The target is acyl carrier protein from Streptomyces.

Target sequence: MLVSYQTLAGYVSYHFGIEAETLRPDLTFEDLEMDSLALMELVVVIESETGIQIPDDAGEIGPHTTLAEAAAAVSRIAECAAR

Starting nanobody, the first parent sequence, with residues numbered straight along the chain as in the target: QVQLVESGGGLVQAGDSLRLSCAASGRTSSLKATAWFRQAPGKEREFVAAILLRVGVAYYADSVRGRFTISKDNAKNTVNLRMNSLKSEDTAIYYCAANERPFFSYKGSEEDYDYWGQGTQVTVSS

A model of the two together, with the target as the first chain:
């Protein structure tokens, strides 16, 4: 299963009420002023929408991660889980 | 420390457009976000829109999405709210607010904002 930047940005937009047209692939979660609670909530949303289980210790999704990098990380996790 | 002054309010007809401005002065370099709230007669103050000043990311209440646009003008140190397709339900006192703290509220809580303007009246008649 491939999670595109556009799909991830849609989750961020819908859950946090952010206008999607103002999101860009190079923005980090820190740029969006997200704290650790907000990021954890986003991870839960991703898991709920996609059915992918994101490991707690993945480290690939953190404050310094861009939206594009997060989409790639989720896609990689999904591909590994399909095996 | 930081002072916010709203301008652009007035009396308009339903369907009209109006542009509000929020001018910030004082120690503005520490500000992280600017928002608009509004308070209709007999109602609690509600979130309208916000913008993250560094990156330009915007947030809108569902009731105004698609009709209102928040933007920043770095040259003038202002934040603007362009209001299109105004309805009588948009009648309210509009307040500019700003904060210095990380902003992560999904609903734009009043508690997240440290500085407030005095408000500008917008009245939409049918």
């Amino acid at each position: 299963m491939l999670v595109s930047y556009q799909t991830l940005a849609g989750y961020v937009s819908y859950h946090f009420g952010i206008e999607a047209e103002t999101l860009r692939p190079d923005l980090t979660f820190e740029d969006l002023e997200m704290d650790s609670l907000a990021l954890m909530e986003l991870v839960v949303v991703i898991e709920s929408e996609t059915g992918i289980q994101i490991p707690d210790d993945a480290g690939e999704i953190g404050p310094h991660t861009t939206l594009a990098e997060a989409a790639a990380a989720v896609s990689r996790i999904a591909e590994c889980a399909a095996r | 420390q930081v002072q916010l002054v709203e301008s652009g309010g007035g009396l308009v007809q339903a369907g009209d457009s109006l542009r509000l401005s929020c001018a910030a002065s004082g120690r503005t370099s520490s500000l992280k976000a600017t928002a608009w709230f509004r308070q209709a007669p007999g109602k609690e103050r509600e979130f309208v829109a916000a913008i993250l000043l560094r990156v330009g990311v915007a947030y809108y209440a569902d009731s105004v999405r698609g009709r209102f646009t928040i933007s920043k003008d770095n040259a003038k140190n202002t934040v603007n709210l362009r209001m299109n397709s105004l309805k009588s339900e948009d009648t309210a006192i509009y307040y500019c607010a700003a904060n210095e703290r990380p902003f992560f509220s999904y609903k734009g809580s009043e508690e997240d904002y440290d500085y407030w303007g005095q408000g500008t009246q917008v009245t939409v008649s049918s």

Every structure and every binding outcome here is computed from models; nothing has been measured in a laboratory.

Problem: Val57 sits in the nanobody's CDR2 loop, where it packs against Ile18 and Leu32 of the target. Would the Val57Ser mutant bind the target better or worse than the parent sequence?

Solution: Worse than the parent sequence, by prediction, so the parent stays as it is. The model can't place Ser57 with confidence, so no new contact can be claimed for it. The likely reason is polarity: serine is smaller and more polar than valine, and so a poorer partner for two greasy target residues.

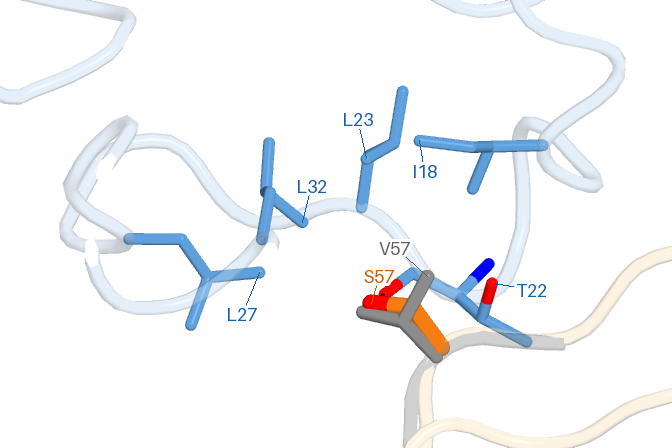
Close-up of Val57Ser, with the old side chain gray, the new one orange, and target residues Ile18, Thr22, Leu23, Leu27 and Leu32 blue. In every panel, a dashed line is a polar contact in that particular model; some don't hold up in repeat predictions, and the text doesn't count them.

Problem: Tyr59, also in CDR2, packs against the target's Ile18. What is the binding outcome of Tyr59Trp?

Solution: A large predicted improvement, and Trp59 joins the parent sequence. The listed contact is the same as before, packing on target Ile18, so the contacts alone don't account for the size of the gain. Tryptophan's larger aromatic surface probably helps it cover this nonpolar spot.

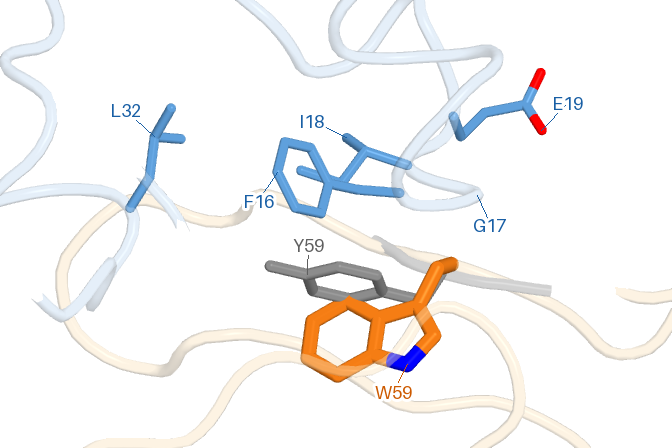
Close-up of Tyr59Trp with target residues Phe16, Gly17, Ile18, Glu19 and Leu32.

Problem: Pro102 lies in CDR3 and only grazes the target's Glu33. Sort Pro102Ala into one of three bins: stronger binder, weaker binder, or no change.

Solution: No change, as far as the prediction can tell, and the parent sequence stands. Ala102 now rests against target Glu33, while the binder's Tyr106 gives up its packing on target Phe16. One small nonpolar residue replaces another, and the modest gain and loss of contact may simply offset each other.

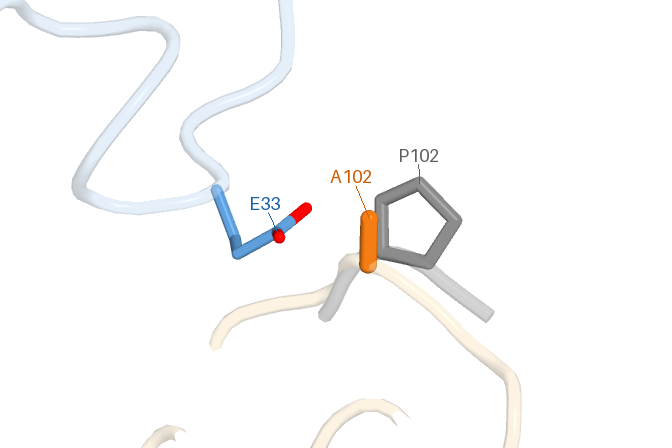
Close-up of Pro102Ala with target residue Glu33.

Problem: Phe103, next along CDR3, has only a glancing contact with the target's Glu33. Is Phe103Gly bad news for binding?

Solution: No, it's neutral news: predicted binding stays about the same, and the parent sequence is kept. Gly103 forms a hydrogen bond with target Glu33, backbone to backbone. The phenylalanine side chain seems to contribute little here, which would explain why removing it costs so little.

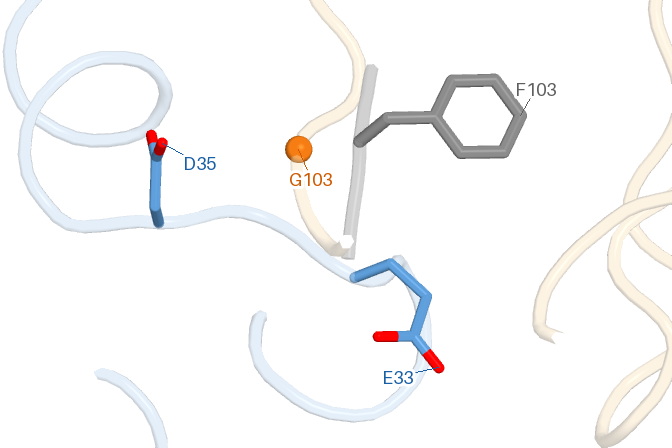
Close-up of Phe103Gly with target residues Glu33 and Asp35.

Problem: Phe104, still in CDR3, packs against Phe16, Ile18 and Met34 of the target. Would the Phe104Leu mutant bind the target better or worse than the parent sequence?

Solution: Neither; the two are predicted to bind about equally well, and the parent sequence doesn't change. Leu104 keeps all three of those target contacts and adds Leu32. Leucine isn't aromatic, but it is still a sizeable hydrophobic residue, which is probably enough at this position.

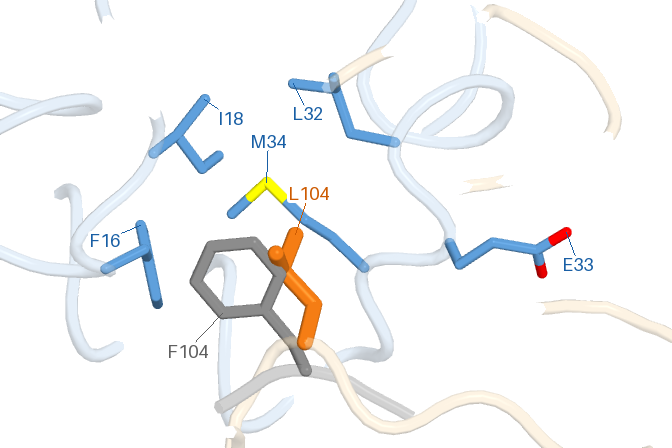
Close-up of Phe104Leu with target residues Phe16, Ile18, Leu32, Glu33 and Met34.

Problem: Two changes arrive together, Trp59Tyr in CDR2 and Phe103Gly in CDR3. In the parent sequence, Trp59 packs on target Ile18 and Phe103 just brushes target Glu33. What is the binding outcome of the pair?

Solution: A predicted reduction, so neither change is carried forward. Tyr59 still packs on target Ile18, and its side chain gains a hydrogen bond to the backbone of target Leu32. Gly103 lies only at the edge of target Glu33 and Asp35, and the binder's Lys32 loses its salt bridge with target Glu33. Phe103Gly alone is neutral in this same parent, so the loss probably comes from giving up tryptophan's larger aromatic surface.

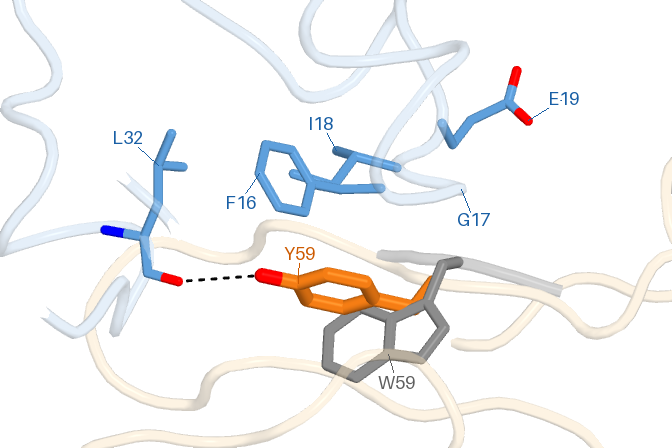
Close-up of Trp59Tyr with target residues Phe16, Gly17, Ile18, Glu19 and Leu32.

Problem: Gly56 is a CDR2 residue that comes only marginally near the target's Thr22. Sort Gly56Asp into one of three bins: stronger binder, weaker binder, or no change.

Solution: Weaker binder, according to the prediction, and the parent sequence stays. Asp56 is no closer to target Thr22 than glycine was. Elsewhere the binder even gains packing: Lys32 on target Glu33, Arg54 on target Asp31, and Phe104 on target Leu37. The contacts therefore don't explain the loss. One possibility is charge, since the change brings a negative residue to a target surface that already carries several acids.

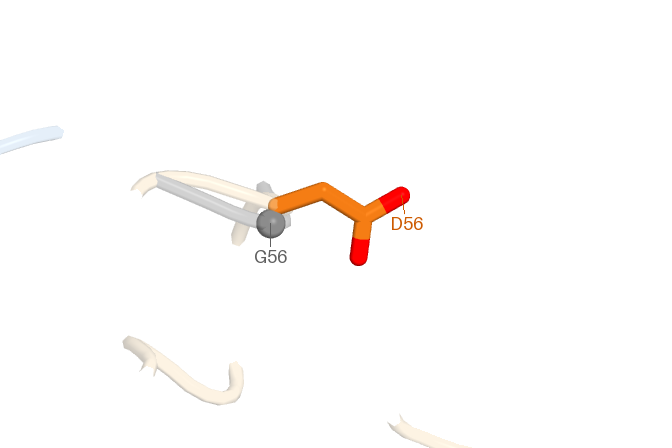
Close-up of Gly56Asp, with no target residue close enough to be drawn.

Problem: Phe104 in CDR3 comes up again, still packed on target Phe16, Ile18 and Met34. Is Phe104Trp bad news for binding?

Solution: No, the news is neutral: predicted binding is about the same, and Phe104 remains in the parent sequence. Trp104 moves its packing to target Ala38. The binder's Arg54 also gains packing on target Asp31, while its Tyr106 loses target Phe16. Tryptophan is still a large, hydrophobic aromatic, so the position may be able to exchange one set of nonpolar contacts for another.

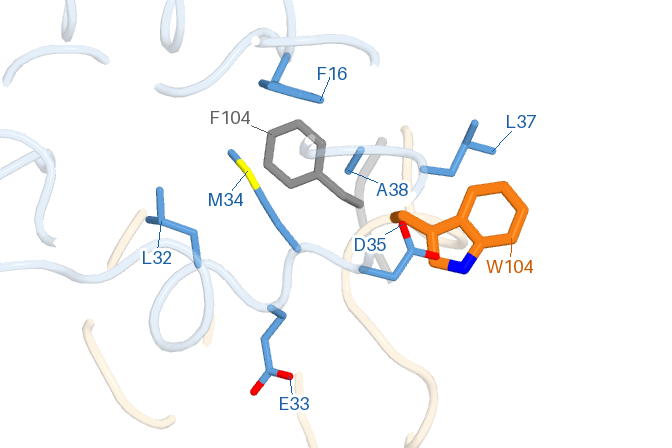
Close-up of Phe104Trp with target residues Phe16, Leu32, Glu33, Met34, Asp35, Leu37 and Ala38.

Problem: Val55 in CDR2 packs on Leu27 and Asp31 of the target, and its backbone hydrogen-bonds to target Arg24. Would the Val55Phe mutant bind the target better or worse than the parent sequence?

Solution: Far worse than the parent sequence, by prediction, so valine stays. Phe55 keeps every one of those contacts. What disappears is next door: the binder's Arg54 loses its salt bridge with target Asp31. Phenylalanine is much bulkier than valine, and the extra size may disturb this neighbor.

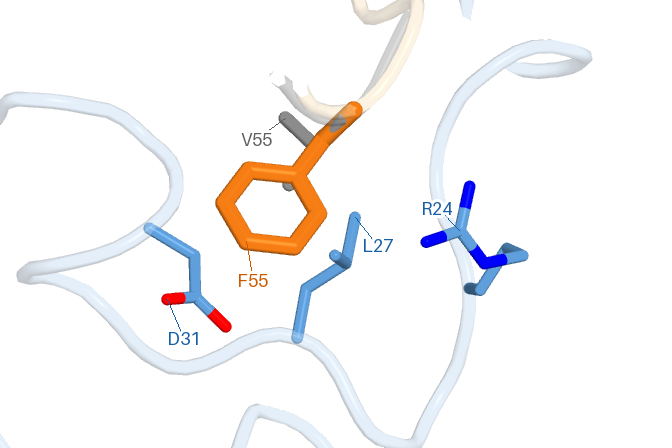
Close-up of Val55Phe with target residues Arg24, Leu27 and Asp31.

Problem: Two CDR3 changes are made at once, Phe103Gly and Ser105Tyr. Phe103 barely meets target Glu33, and Ser105 has no steady contact with the target. What is the binding outcome of the pair?

Solution: A predicted improvement, and both changes enter the parent sequence. Neither Gly103 nor Tyr105 shows a steady target contact in this model. Phe104, between them, gains packing on target Ala38, while the binder's Tyr106 loses target Phe16. Phe103Gly alone is neutral in the same parent, so the gain seems to need Tyr105, either by itself or together with Gly103. The contacts don't say how it arises.

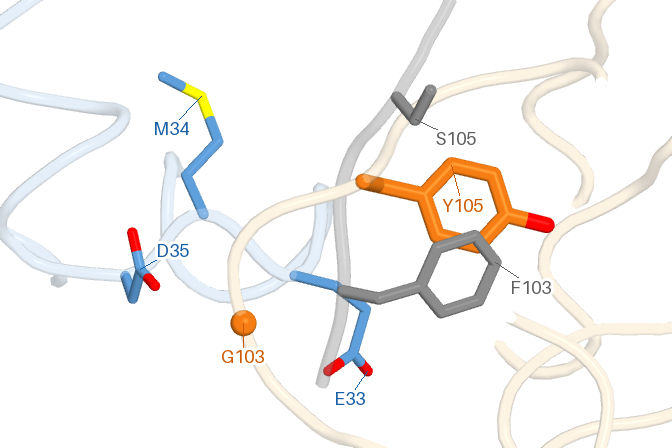
Close-up of Ser105Tyr and Phe103Gly with target residues Glu33, Met34 and Asp35.

Problem: The next mutant combines Val57Met in CDR2 with Phe104Met in CDR3. Val57 packs on target Ile18 and Leu32, and Phe104 packs on target Phe16 and Ala38. Sort the pair into one of three bins: stronger binder, weaker binder, or no change.

Solution: Weaker binder, and by a large predicted margin; the parent sequence keeps both original residues. Neither methionine is placed confidently, so their new contacts are unknown. Methionine is hydrophobic but long and flexible, and may settle less firmly than the residues it replaces. Nothing here separates the two changes, so the blame can't be divided between them.

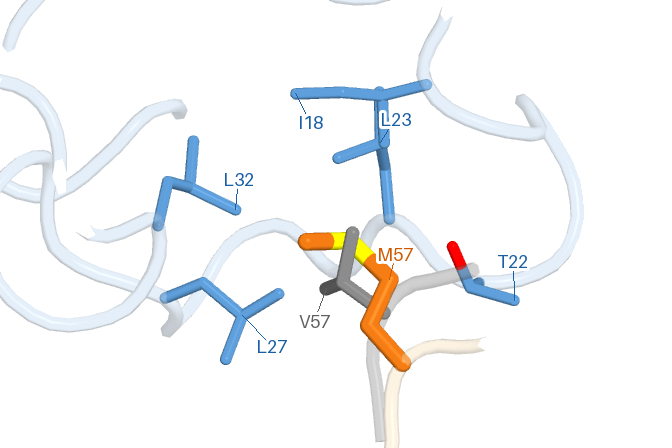
Close-up of Val57Met with target residues Ile18, Thr22, Leu23, Leu27 and Leu32.

Problem: In the current parent sequence, Trp59 in CDR2 packs on target Gly17 and Ile18, and its side chain hydrogen-bonds to the backbone of target Phe16. Is Trp59Tyr, now made alone, bad news for binding?

Solution: Yes, predicted binding suffers badly, and tryptophan stays. Tyr59 keeps its packing on target Ile18 but loses both the contact with Gly17 and the hydrogen bond to Phe16. The binder's Lys32 also loses its salt bridge with target Glu33. Tyrosine's smaller aromatic side chain probably covers less of this patch.

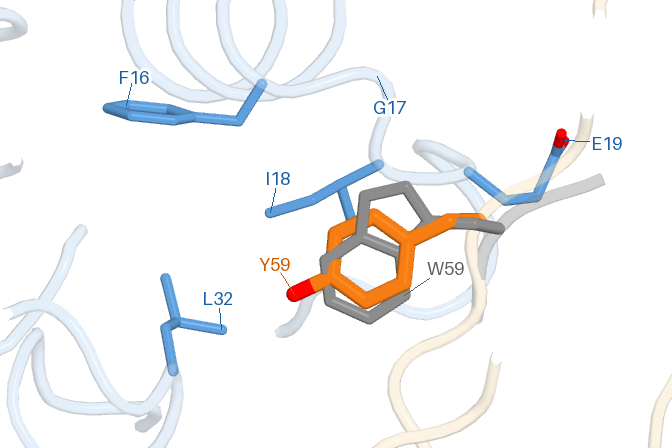
Close-up of Trp59Tyr with target residues Phe16, Gly17, Ile18, Glu19 and Leu32.

Problem: The same Trp59, with the same packing on target Gly17 and Ile18 and the same hydrogen bond to the backbone of Phe16, is replaced by an aliphatic residue. Would the Trp59Ile mutant bind the target better or worse than the parent sequence?

Solution: Far worse than the parent sequence, the prediction says, so Trp59 is retained. Ile59 still packs on target Gly17 and Ile18, but the hydrogen bond to Phe16 is gone. That much is expected, because isoleucine's side chain can't form hydrogen bonds. It also lacks tryptophan's broad aromatic surface.

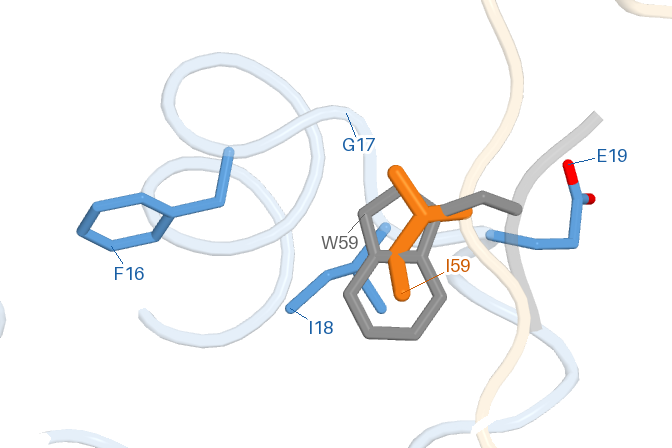
Close-up of Trp59Ile with target residues Phe16, Gly17, Ile18 and Glu19.

Problem: Phe104 in CDR3, now flanked by Gly103 and Tyr105, packs on Phe16 and Ala38 of the target. What is the binding outcome of Phe104Val?

Solution: A predicted improvement, and Val104 becomes part of the parent sequence. It keeps the packing on target Phe16 and exchanges Ala38 for Met34. Valine is smaller but still hydrophobic, and may suit the altered loop better. That is tentative, since leucine and tryptophan are tested here only before the neighboring residues change.

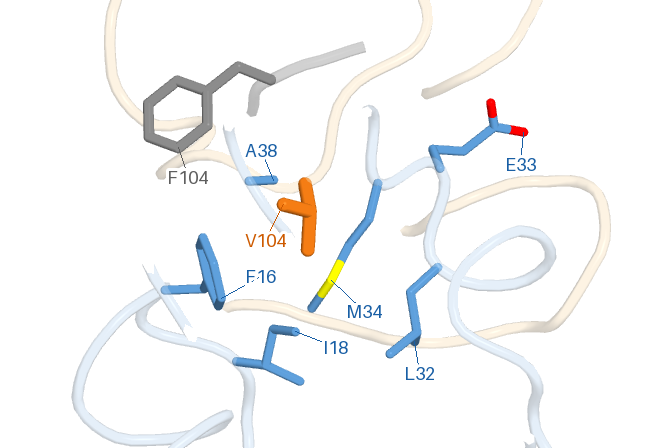
Close-up of Phe104Val, with the old binder laid onto the new pose and target residues Phe16, Ile18, Leu32, Glu33, Met34 and Ala38.

Problem: Ala58 in CDR2 meets the target through its backbone, which hydrogen-bonds to the backbone of Glu19 and also to Thr22. Sort Ala58Thr into one of three bins: stronger binder, weaker binder, or no change.

Solution: Weaker binder, by a large predicted margin, so alanine stays in the parent sequence. Thr58 keeps both backbone hydrogen bonds, and the binder even gains packing by Lys32 on target Glu33 and by Tyr106 on target Phe16. The contact list doesn't explain the drop. Threonine's greater bulk may be poorly tolerated where the backbone lies so close to the target.

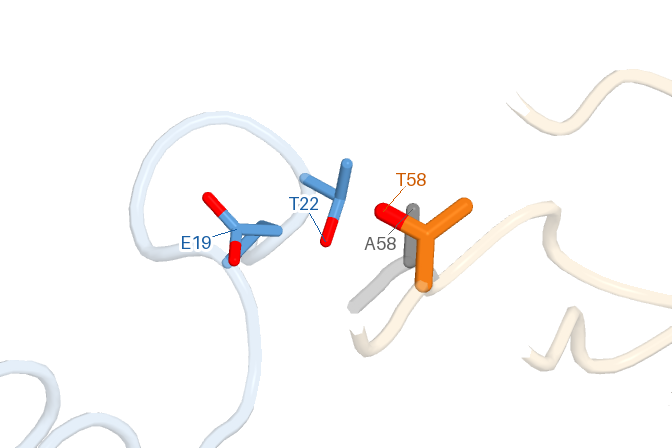
Close-up of Ala58Thr with target residues Glu19 and Thr22.

Problem: Ala58Thr now comes with Trp59Tyr, its neighbor in CDR2. Ala58 provides the backbone hydrogen bonds to target Glu19 and Thr22; Trp59 packs on target Gly17 and Ile18 and hydrogen-bonds to the backbone of Phe16. Is the pair bad news for binding?

Solution: Yes, binding is predicted to fall sharply, and the parent sequence keeps both residues. Thr58 retains the backbone hydrogen bonds and adds packing on target Thr22. Tyr59 still packs on Gly17 and Ile18 but loses the hydrogen bond to Phe16. Ala58Thr alone is already far worse in this parent, and the smaller Tyr59 may add to the harm, though the pair can't show how much.

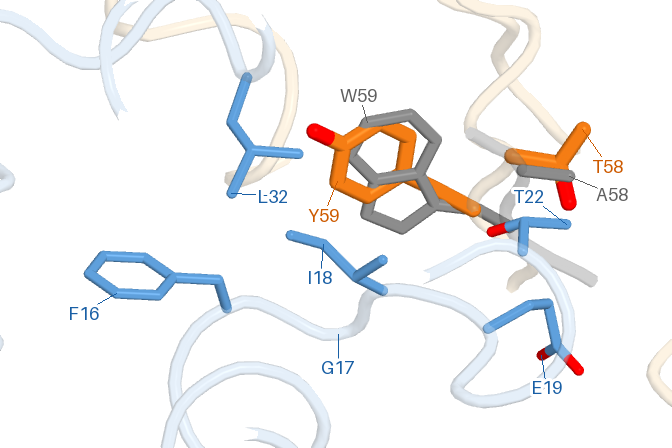
Close-up of Ala58Thr and Trp59Tyr with target residues Phe16, Gly17, Ile18, Glu19, Thr22 and Leu32.

Problem: Lys32Arg in CDR1 is joined to Trp59Tyr in CDR2. Lys32 only skims target Glu33, while Trp59 has its packing on target Gly17 and Ile18 and its hydrogen bond to the backbone of Phe16. Would this double mutant bind the target better or worse than the parent sequence?

Solution: Far worse than the parent sequence, by prediction, and neither change is kept. Arg32 gains a salt bridge with target Glu33. Tyr59 packs on Ile18 and hydrogen-bonds through its side chain to the backbone of Leu32, but loses Gly17 and Phe16. The new charge pairing evidently doesn't make up for whatever is lost, probably in large part tryptophan's aromatic surface. The effect of Lys32Arg alone remains unknown.

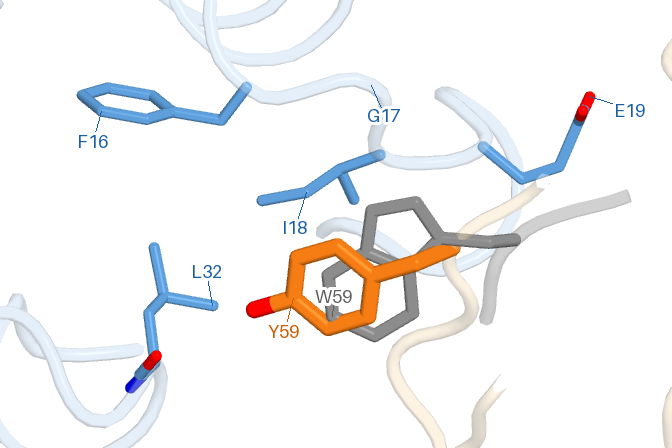
Close-up of Trp59Tyr with target residues Phe16, Gly17, Ile18, Glu19 and Leu32.

The best design overall is therefore the parent sequence that carries Tyr59Trp, Phe103Gly, Phe104Val and Ser105Tyr. It is predicted to bind far better than the starting nanobody. In its final model, Tyr105 packs on target Phe16, Ala38 and Glu41, and its side chain hydrogen-bonds to Glu41 and to the backbone of Ala38.

Final sequence: QVQLVESGGGLVQAGDSLRLSCAASGRTSSLKATAWFRQAPGKEREFVAAILLRVGVAWYADSVRGRFTISKDNAKNTVNLRMNSLKSEDTAIYYCAANERPGVYYKGSEEDYDYWGQGTQVTVSS

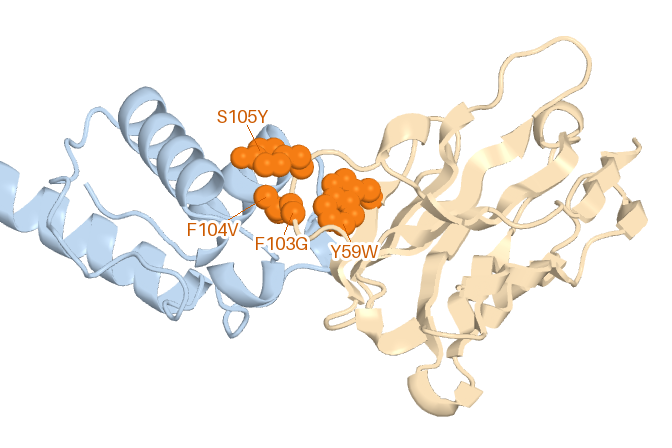
The whole final complex, with the target pale blue, the binder pale orange, and the side chains that differ from the start shown as orange spheres.

So what does this target want from a binder? The predictions favor a CDR2 that fits closely against a mostly nonpolar patch. Position 59 matters most clearly: tryptophan is favored over tyrosine and isoleucine, beside target Phe16, Gly17 and Ile18. Position 57 favors valine over polar serine; methionine is doubtful, having been tried only in a pair. Positions 55 and 58 favor the compact valine and alanine, and bulkier phenylalanine or threonine there is best avoided. Glycine is favored over aspartate at position 56.

CDR3 is more forgiving. Position 102 accepts proline or alanine. Position 104 wants a hydrophobic side chain, with valine favored once Gly103 and Tyr105 are present, though methionine remains unresolved. Tyr105 appears useful, but it was never tested without Gly103.

The target also offers acids to pair with. In the final model, the binder's Arg54 and Arg65 form salt bridges with target Asp31 and Glu19. Neither arginine was varied, so keeping them is a sensible default, not a tested rule. An added salt bridge is no substitute for a well-packed CDR2: the one that Arg32 makes with Glu33 doesn't rescue a mutant lacking Trp59.